Biochemist: The target is the Plasmodium Fam-a protein: MSKWYITFCLFVLIVFGYMNNQVLSSSPTPYAATFISLNSNVDQGNDPENPILCSNPEEIRRATELMNEAVIHLQYHATSTDEYRLIYNSNNGASAYFKNHGGHTIIEKLNNKIPDSNKYNAIIKAICDLNRIKIVDGNVITGKVIRVYNPNLMLVQHRYRDLFGSTQKYFYALATKVEISENTTIIAYTSANINDHNCADKKFYQNTIVESANLFKTEVDSETDIRNGKLKKLFVNLLGFLIKKEDEHVDLTCVSSIYDNVSNARNPFTKMCRA

The starting minibinder is: SELNPAAQALYDELKVELAEMFAEAEAHLKDQDAINRIAARYIDRMFSKMLKYEKEASKTLSEDEVDDQLNLVLEPLAKDLVKYLKRFMRKRAQ

Predicted complex (target, then binder):
């Protein structure tokens, strides 16, 4: 099992995300939280909650169409050089890039060549396991499957504790795994118009990469801390992984555009939320 | 689970590399290009040491055991990273 390669890739993202003054934002927070959680002794064995199988054929169809679009965008931003500025390039096959797409959307890309092409399936499994990190006290990150549309398409909740903040952050996103070919897999996440019942969150979120996500509406039954506005909401324009099995290595590319929409609880209407 | 002696030696080396990376970067707080080059150089060296450990450890340990040891190395290193990042960002804000 090759979890250490993924962990080190996240370590690199954390280093450059926090040390690069030009791209320093809240974007590194999910990577930092994921890195710490993967290196903590978290319980991934028992899933405390069984995800709900979606029985609505129209929602399944719409989620499928949306995530097919998200995969296209992930593939484009993972393989294109357009607008990217190189931040880091390593003789060991790691590189990091960023761009300001359309003047208002930050996209970060990390490419890493992981030695041993036989690690391909293990890397895919390690990434998918991020969606199933048990909620226990002290965890820096959790991942929970909320709704299953099919075995490769689901709605997930991730929670993060920021390195420098005391307030947990979270997102909901649709998540998909698609085998493009025998040797190529894409795993992609995008936030849609998901009503999470967060009483403090009155902002209008716009996915600026996956436009059809803005038309996908659904709702989820959130925990009390989210409903009471105790966590800061993140919005995923696009988060994903392009995993390619090459002759002597696995080519792993991570693309991330996560918007930290700080909810301002000073709004009088947010104080009227029910618990 | 505990680090074996070779993995402990690896962690001790990586801990030094990480400390030196931040010490050198802190000497160039106004030069982002220098900070990026410094980080890239140290990250390359750390990655190379981890690959070397993996190759040598695979002679006597299974893939899963090597992976477990490397993740056990990365766990305290992550805590070290948080410590140095906090200091770096504090110094940069001044």
């Amino acid at each position: 099992m090759s979890k250490w390669y993924i962990t080190f890739c996240l370590f690199v993202l954390i280093v450059f995300g926090y040390m690069n003054n030009q791209v320093l934002s809240s974007s590194p927070t999910p990577y930092a939280a994921t890195f710490i959680s993967l290196n903590s002794n978290v319980d991934q064995g028992n899933d405390p909650e069984n995800p709900i199988l979606c029985s609505n054929p129209e929602e399944i169809r719409r989620a499928t169409e949306l995530m097919n679009e998200a995969v296209i965008h992930l593939q484009y931003h993972a393989t294109s050089t357009d607008e990217y500025r190189l931040i880091y390039n390593s003789n060991n096959g790691a590189s990091a890039y960023f761009k300001n797409h359309g003047g208002h959307t930050i996209i970060e890309k990390l490419n890493n060549k992981i030695p041993d092409s036989n690690k391909y399936n293990a890397i895919i499994k390690a990434i998918c396991d991020l969606n199933r990190i048990k909620i226990v006290d002290g965890n820096v990150i959790t991942g929970k499957v909320i709704r299953v549309y099919n075995p490769n398409l689901m709605l997930v909740q991730h929670r993060y504790r920021d390195l420098f903040g005391s307030t947990q952050k979270y997102f909901y996103a649709l998540a998909t795994k698609v085998e493009i070919s025998e040797n190529t897999t894409i795993i992609a996440y995008t936030s849609a118009n998901i009503n999470d019942h967060n009483c403090a969150d009155k902002k209008f979120y716009q996915n600026t990469i996956v436009e059809s996500a803005n038309l996908f509406k659904t709702e989820v039954d959130s925990e009390t801390d989210i409903r009471n506005g105790k966590l800061k909401k993140l919005f995923v324009n696009l988060l994903g992984f392009l995993i390619k099995k090459e002759d002597e290595h696995v080519d792993l590319t991570c693309v991330s555009s996560i918007y930290d929409n700080v909810s301002n609880a000073r709004n009088p209407f947010t104080k009227m939320c029910r618990a | 689970s505990e680090l074996n002696p070779a993995a402990q030696a690896l962690y001790d080396e990586l801990k030094v590399e990480l400390a030196e990376m931040f010490a050198e970067a802190e000497a160039h707080l106004k030069d982002q290009d220098a900070i990026n080059r410094i980080a890239a150089r140290y990250i390359d060296r750390m990655f190379s040491k981890m690959l070397k450990y993996e190759k040598e450890a695979s002679k006597t340990l299974s893939e899963d055991e090597v992976d477990d040891q490397l993740n056990l190395v990365l766990e305290p290193l992550a805590k070290d990273l948080v410590k140095y990042l906090k200091r770096f960002m504090r110094k940069r804000a001044q």

Structural biologist: Every structure and every effect on binding here is predicted by computer, not measured.

Biochemist: The first trial gives the binder tryptophan in place of Ala39, tyrosine in place of both Met50 and Leu51, and phenylalanine in place of Glu54. What happens?

Structural biologist: Ala39 touches the target's Phe16, the others surround its Trp4, and Glu54 also forms a salt bridge with its Lys119. The variant scores far below the starting design, our baseline. No reliable pose emerges, perhaps because the bulky rings crowd an already aromatic surface.

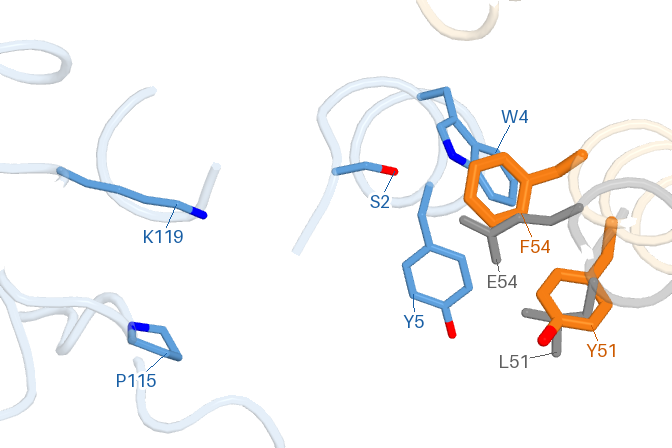
Phenylalanine in place of Glu54 and tyrosine in place of Leu51, old side chains gray and new orange, with target Trp4, Tyr5 and Lys119 in blue. The close-ups each come from a single predicted structure, whose polar contacts are dashed; the text follows the consensus of the predictions, so the two can differ.

Biochemist: What about serine in place of Asp44, glutamate in place of both Asp64 and Asp67, and glutamine in place of Leu77?

Structural biologist: Asp44 hydrogen-bonds to target Ser90, the other aspartates hold the target's N-terminal backbone, and Leu77 meets its Phe11. This scores far below the baseline. Its placement is uncertain, but altered side-chain lengths could break those bonds, and glutamine suits a greasy ring poorly.

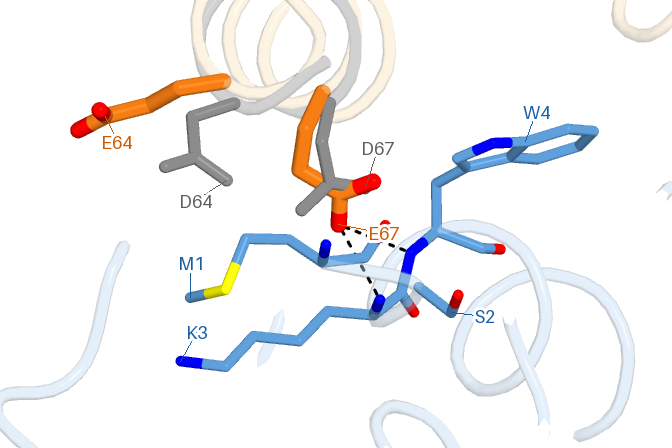
Glutamate in place of Asp64 and Asp67, near target Met1 through Trp4.

Biochemist: And proline in place of Asp44, arginine in place of Met89 and serine in place of Arg92?

Structural biologist: Asp44 bonds with target Ser90 through Asn92, Met89 touches target Tyr18, and Arg92 bonds with target Met19 and Asn21. The design scores far below the baseline, without a dependable pose. Proline may disrupt the second helix, though its effect isn't isolated.

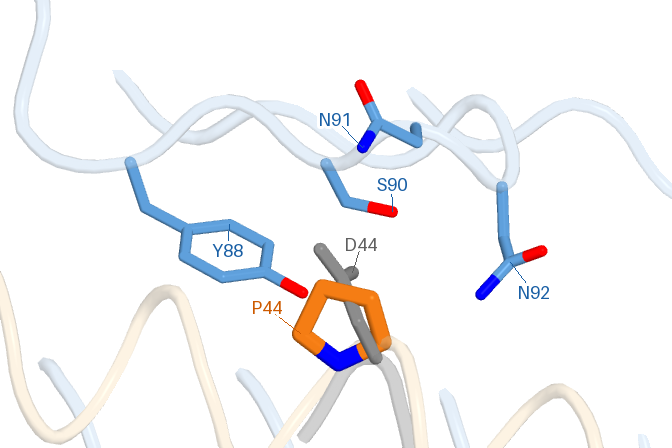
Proline in place of Asp44, laid onto the earlier pose beside target Tyr88, Ser90 and Asn92.

Biochemist: Next come lysine in place of Tyr42 and glutamine in place of both Asn71 and Met89.

Structural biologist: Tyr42 has no lasting target contact, Asn71 meets the target's Lys3, Trp4 and Thr7, and Met89 its Tyr18. This scores above the baseline and replaces it. Gln71 keeps a hydrogen bond to Thr7 and adds one to Lys3's backbone, Gln89 stays against Tyr18, and Lys42 remains unengaged. Gln71's longer reach may help, as may a new bond from binder Asn36 to target Asn20.

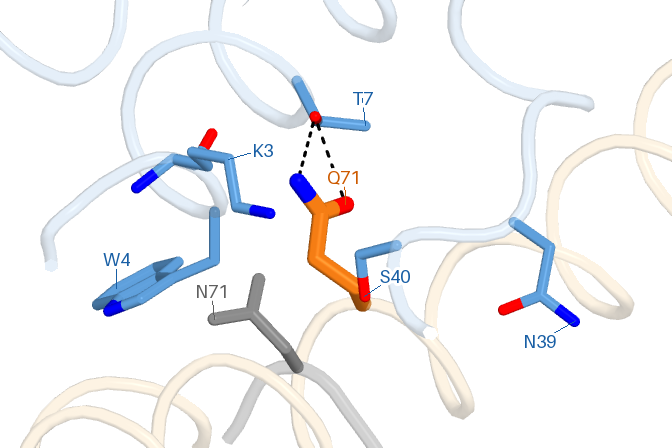
Glutamine in place of Asn71, with target Lys3, Trp4 and Thr7.

Biochemist: How about alanine in place of both Leu18 and Glu75, arginine in place of Glu63, and glycine in place of Asp64?

Structural biologist: Leu18 touches the target's Phe11, Glu63 pairs with its Lys119, Asp64 bonds to its Met1, and Glu75 grazes its Ile36 through Asn39. The result scores far below the baseline. Ala75 settles against Asn39, but the other interactions are lost, and arginine probably repels Lys119.

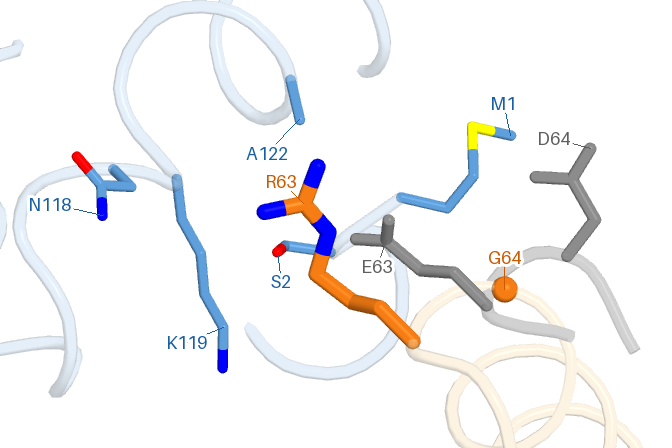
Arginine in place of Glu63 and glycine in place of Asp64, near target Met1 and Lys119.

Biochemist: What do aspartate in place of Glu56 and methionine in place of Ala78 do?

Structural biologist: Glu56 lacks a regular target partner, while Ala78 touches target Ile36. The pair scores about level with the baseline and isn't kept. Met78 reaches target Phe11 and Ile14, but the added packing brings no evident gain.

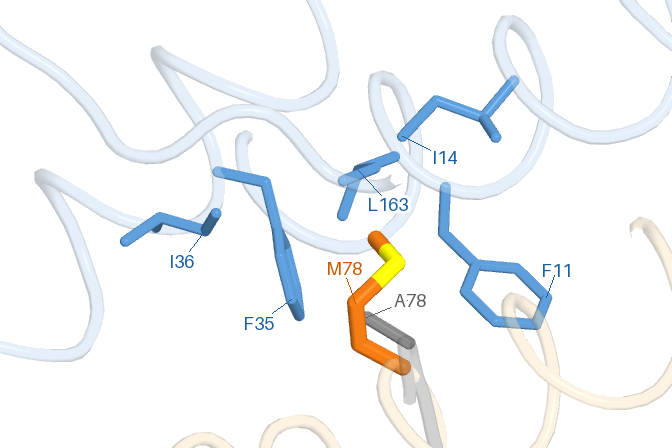
Methionine in place of Ala78, among target Phe11, Ile14 and Ile36.

Biochemist: And isoleucine in place of both Met21 and Glu75, with asparagine in place of Asp68?

Structural biologist: The originals only brush the target, around its Met19 and its Ile36 through Ser40. This trial scores below the baseline. Ile21, Asn68 and Ile75 lean on target Met19, Ser40 and Leu38, respectively. However, binder Gln71 loses its bond to target Lys3, and binder Ile43 leaves target Val15, which may outweigh those gains.

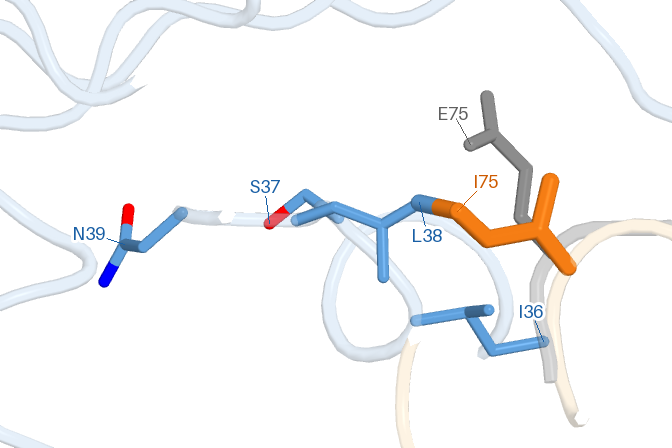
Isoleucine in place of Glu75, beside target Ile36 through Asn39.

Biochemist: What of isoleucine in place of Leu18 and threonine in place of Glu75?

Structural biologist: Leu18 rests on target Phe11, and Glu75 skims target Ile36 through Asn39. These swaps score below the baseline. Ile18 retains Phe11, Thr75 finds no stable partner, and binder Glu63 loses its salt bridge. Both newcomers branch near the backbone, which may strain their helices.

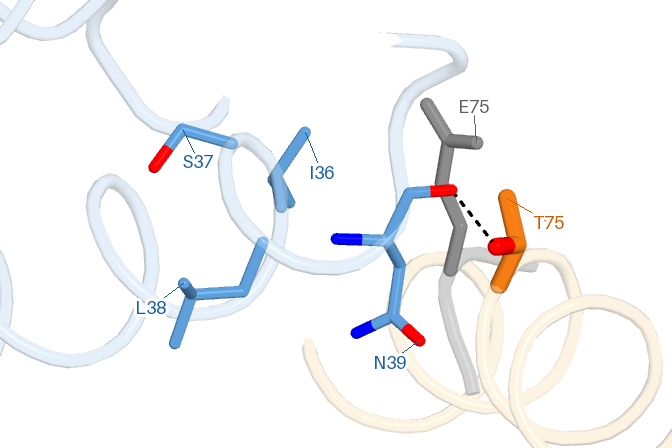
Threonine in place of Glu75, with target Ile36 through Asn39.

Biochemist: Then proline in place of Asn36 and tryptophan in place of Arg92?

Structural biologist: Asn36 hydrogen-bonds to the target's Asn20, and Arg92 to its Met19 backbone. The variant scores below the baseline. Trp92 lies against target Asn21, but both bonds disappear, along with those from binder Gln32. Packing apparently cannot replace this polar network, and proline may also distort the helix.

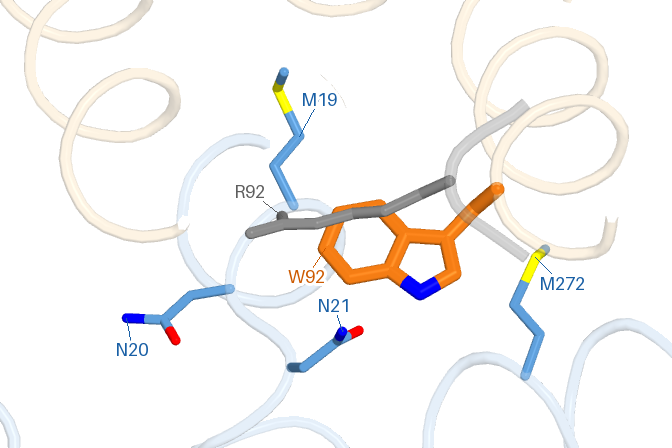
Tryptophan in place of Arg92, near target Met19, Asn20 and Asn21.

Biochemist: How do glycine in place of Ser48, tryptophan in place of both Leu70 and Leu81, and tyrosine in place of Leu74 fare?

Structural biologist: Ser48 bonds to target Asn92, and the leucines line the target's helix from Trp4 to Val15. The combination scores far below the baseline. The rings still touch that helix, but the Asn92 bond goes, and binder Ile43 and Glu54 lose some packing. Oversized side chains plausibly disturb the fit.

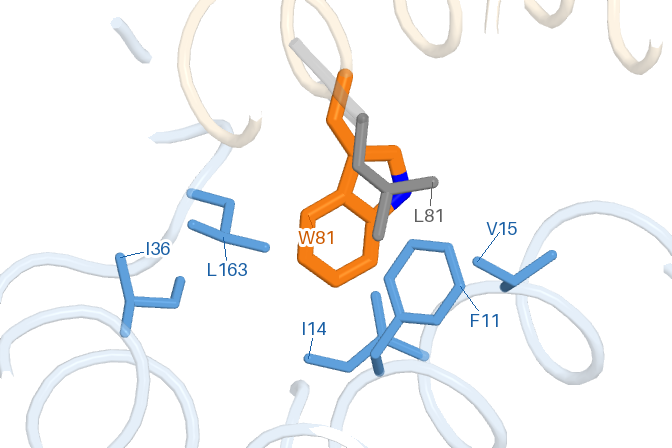
Tryptophan in place of Leu81, against target Phe11, Ile14 and Val15.

Biochemist: What about glutamine in place of Glu20, aspartate in place of Glu56 and methionine in place of Ala78?

Structural biologist: Of these, only Ala78 consistently touches the target, at its Ile36. The design scores roughly even with the baseline, which stays. Met78 again finds target Phe11 and Ile14, while Gln20 and Asp56 make no lasting contact and seem neutral.

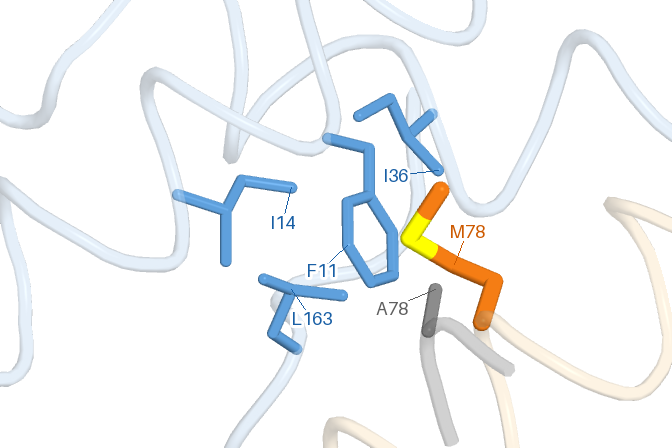
Methionine in place of Ala78, near target Phe11, Ile14 and Leu163.

Biochemist: And those same three swaps plus tyrosine in place of Pro76?

Structural biologist: Pro76 has no persistent target contact. This scores above the baseline, and all four swaps carry forward. Met78 packs as in the previous trial, and binder Gln71 shifts its backbone bond from target Lys3 to Trp4. Tyr76 alone separates the two trials, yet has no steady partner on the target. Removing proline probably regularizes the third helix.

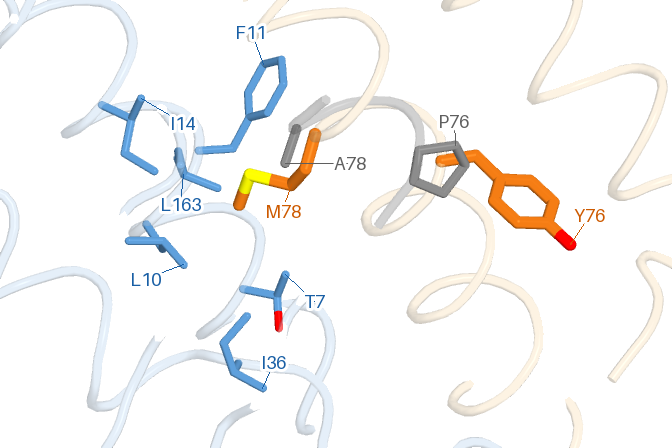
Methionine in place of Ala78 and tyrosine in place of Pro76, with target Thr7, Phe11 and Ile14.

Biochemist: What follows from tryptophan in place of Phe47 and glutamate in place of Gln71?

Structural biologist: Phe47 sits among the target's Trp4, Tyr5 and Phe8, and Gln71 bonds to its Trp4 and Thr7. The pair scores above the baseline and becomes the new one. Trp47 keeps those aromatic neighbors and reaches target Asn112. Glu71 preserves both bonds and touches target Lys3, although binder Asp44 lets go of target Asn91 and Asn92. The broader ring, the negative charge near lysine, or both could be responsible.

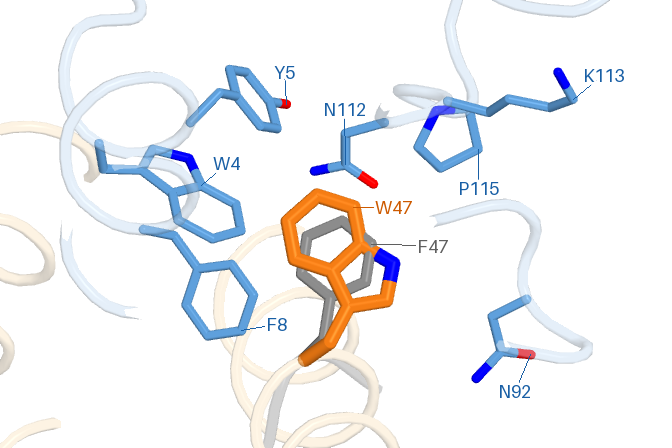
Tryptophan in place of Phe47, among target Trp4, Tyr5, Phe8 and Asn112.

Biochemist: And methionine in place of Phe22, phenylalanine in place of Trp47 and glutamine in place of Glu71?

Structural biologist: Phe22 touches target Met19, while Trp47 and Glu71 both engage target Trp4. This scores below the baseline. Met22 retains Met19, but Phe47 misses target Asn112 and Gln71 lacks the Trp4 bond. Undoing the previous swaps likely explains the drop, though Met22 may contribute.

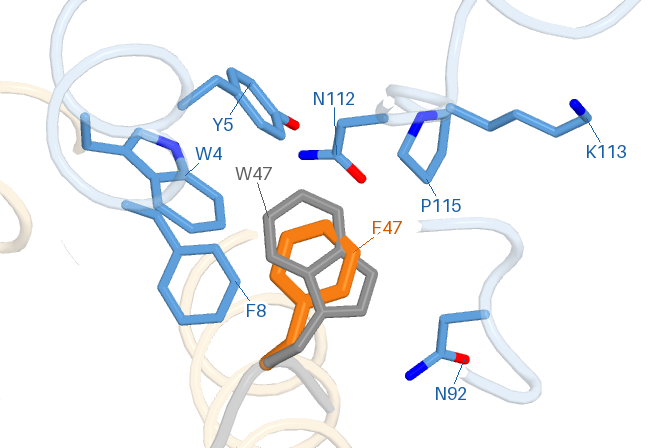
Phenylalanine in place of Trp47, with target Trp4, Tyr5, Phe8 and Asn112.

Biochemist: Which design is best overall?

Structural biologist: The one from the thirteenth trial, which scores far above the start. It carries Gln20, Lys42, Trp47, Asp56, Glu71, Tyr76, Met78 and Gln89: SELNPAAQALYDELKVELAQMFAEAEAHLKDQDAINRIAARKIDRMWSKMLKYEKDASKTLSEDEVDDQLELVLEYLMKDLVKYLKRFQRKRAQ

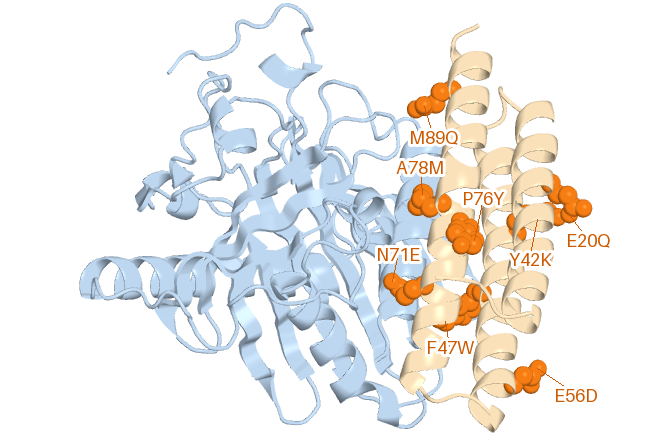
The final complex, with the target pale blue, the binder pale orange and side chains that differ from the start as orange spheres.

Biochemist: So what does this target want from a binder?

Structural biologist: The predictions favor a hydrophobic cradle for the target's N-terminal helix, built from binder Ile43, Trp47, Met50 and leucines 70, 74, 77 and 81. At one end, the binder's acidic Glu54 and Glu63 pair with target Lys119, while its Asp64, Asp67 and Glu71 hold the target's first residues. At the other, its polar Gln32, Asn36 and Arg92 bond with target Met19 and Asn20.

They also favor helices free of proline, even at position 76, away from direct contact. Judging from combined swaps, avoid crowding the cradle with several large rings, reversing the charge facing Lys119, or trading hydrogen bonds for peripheral packing.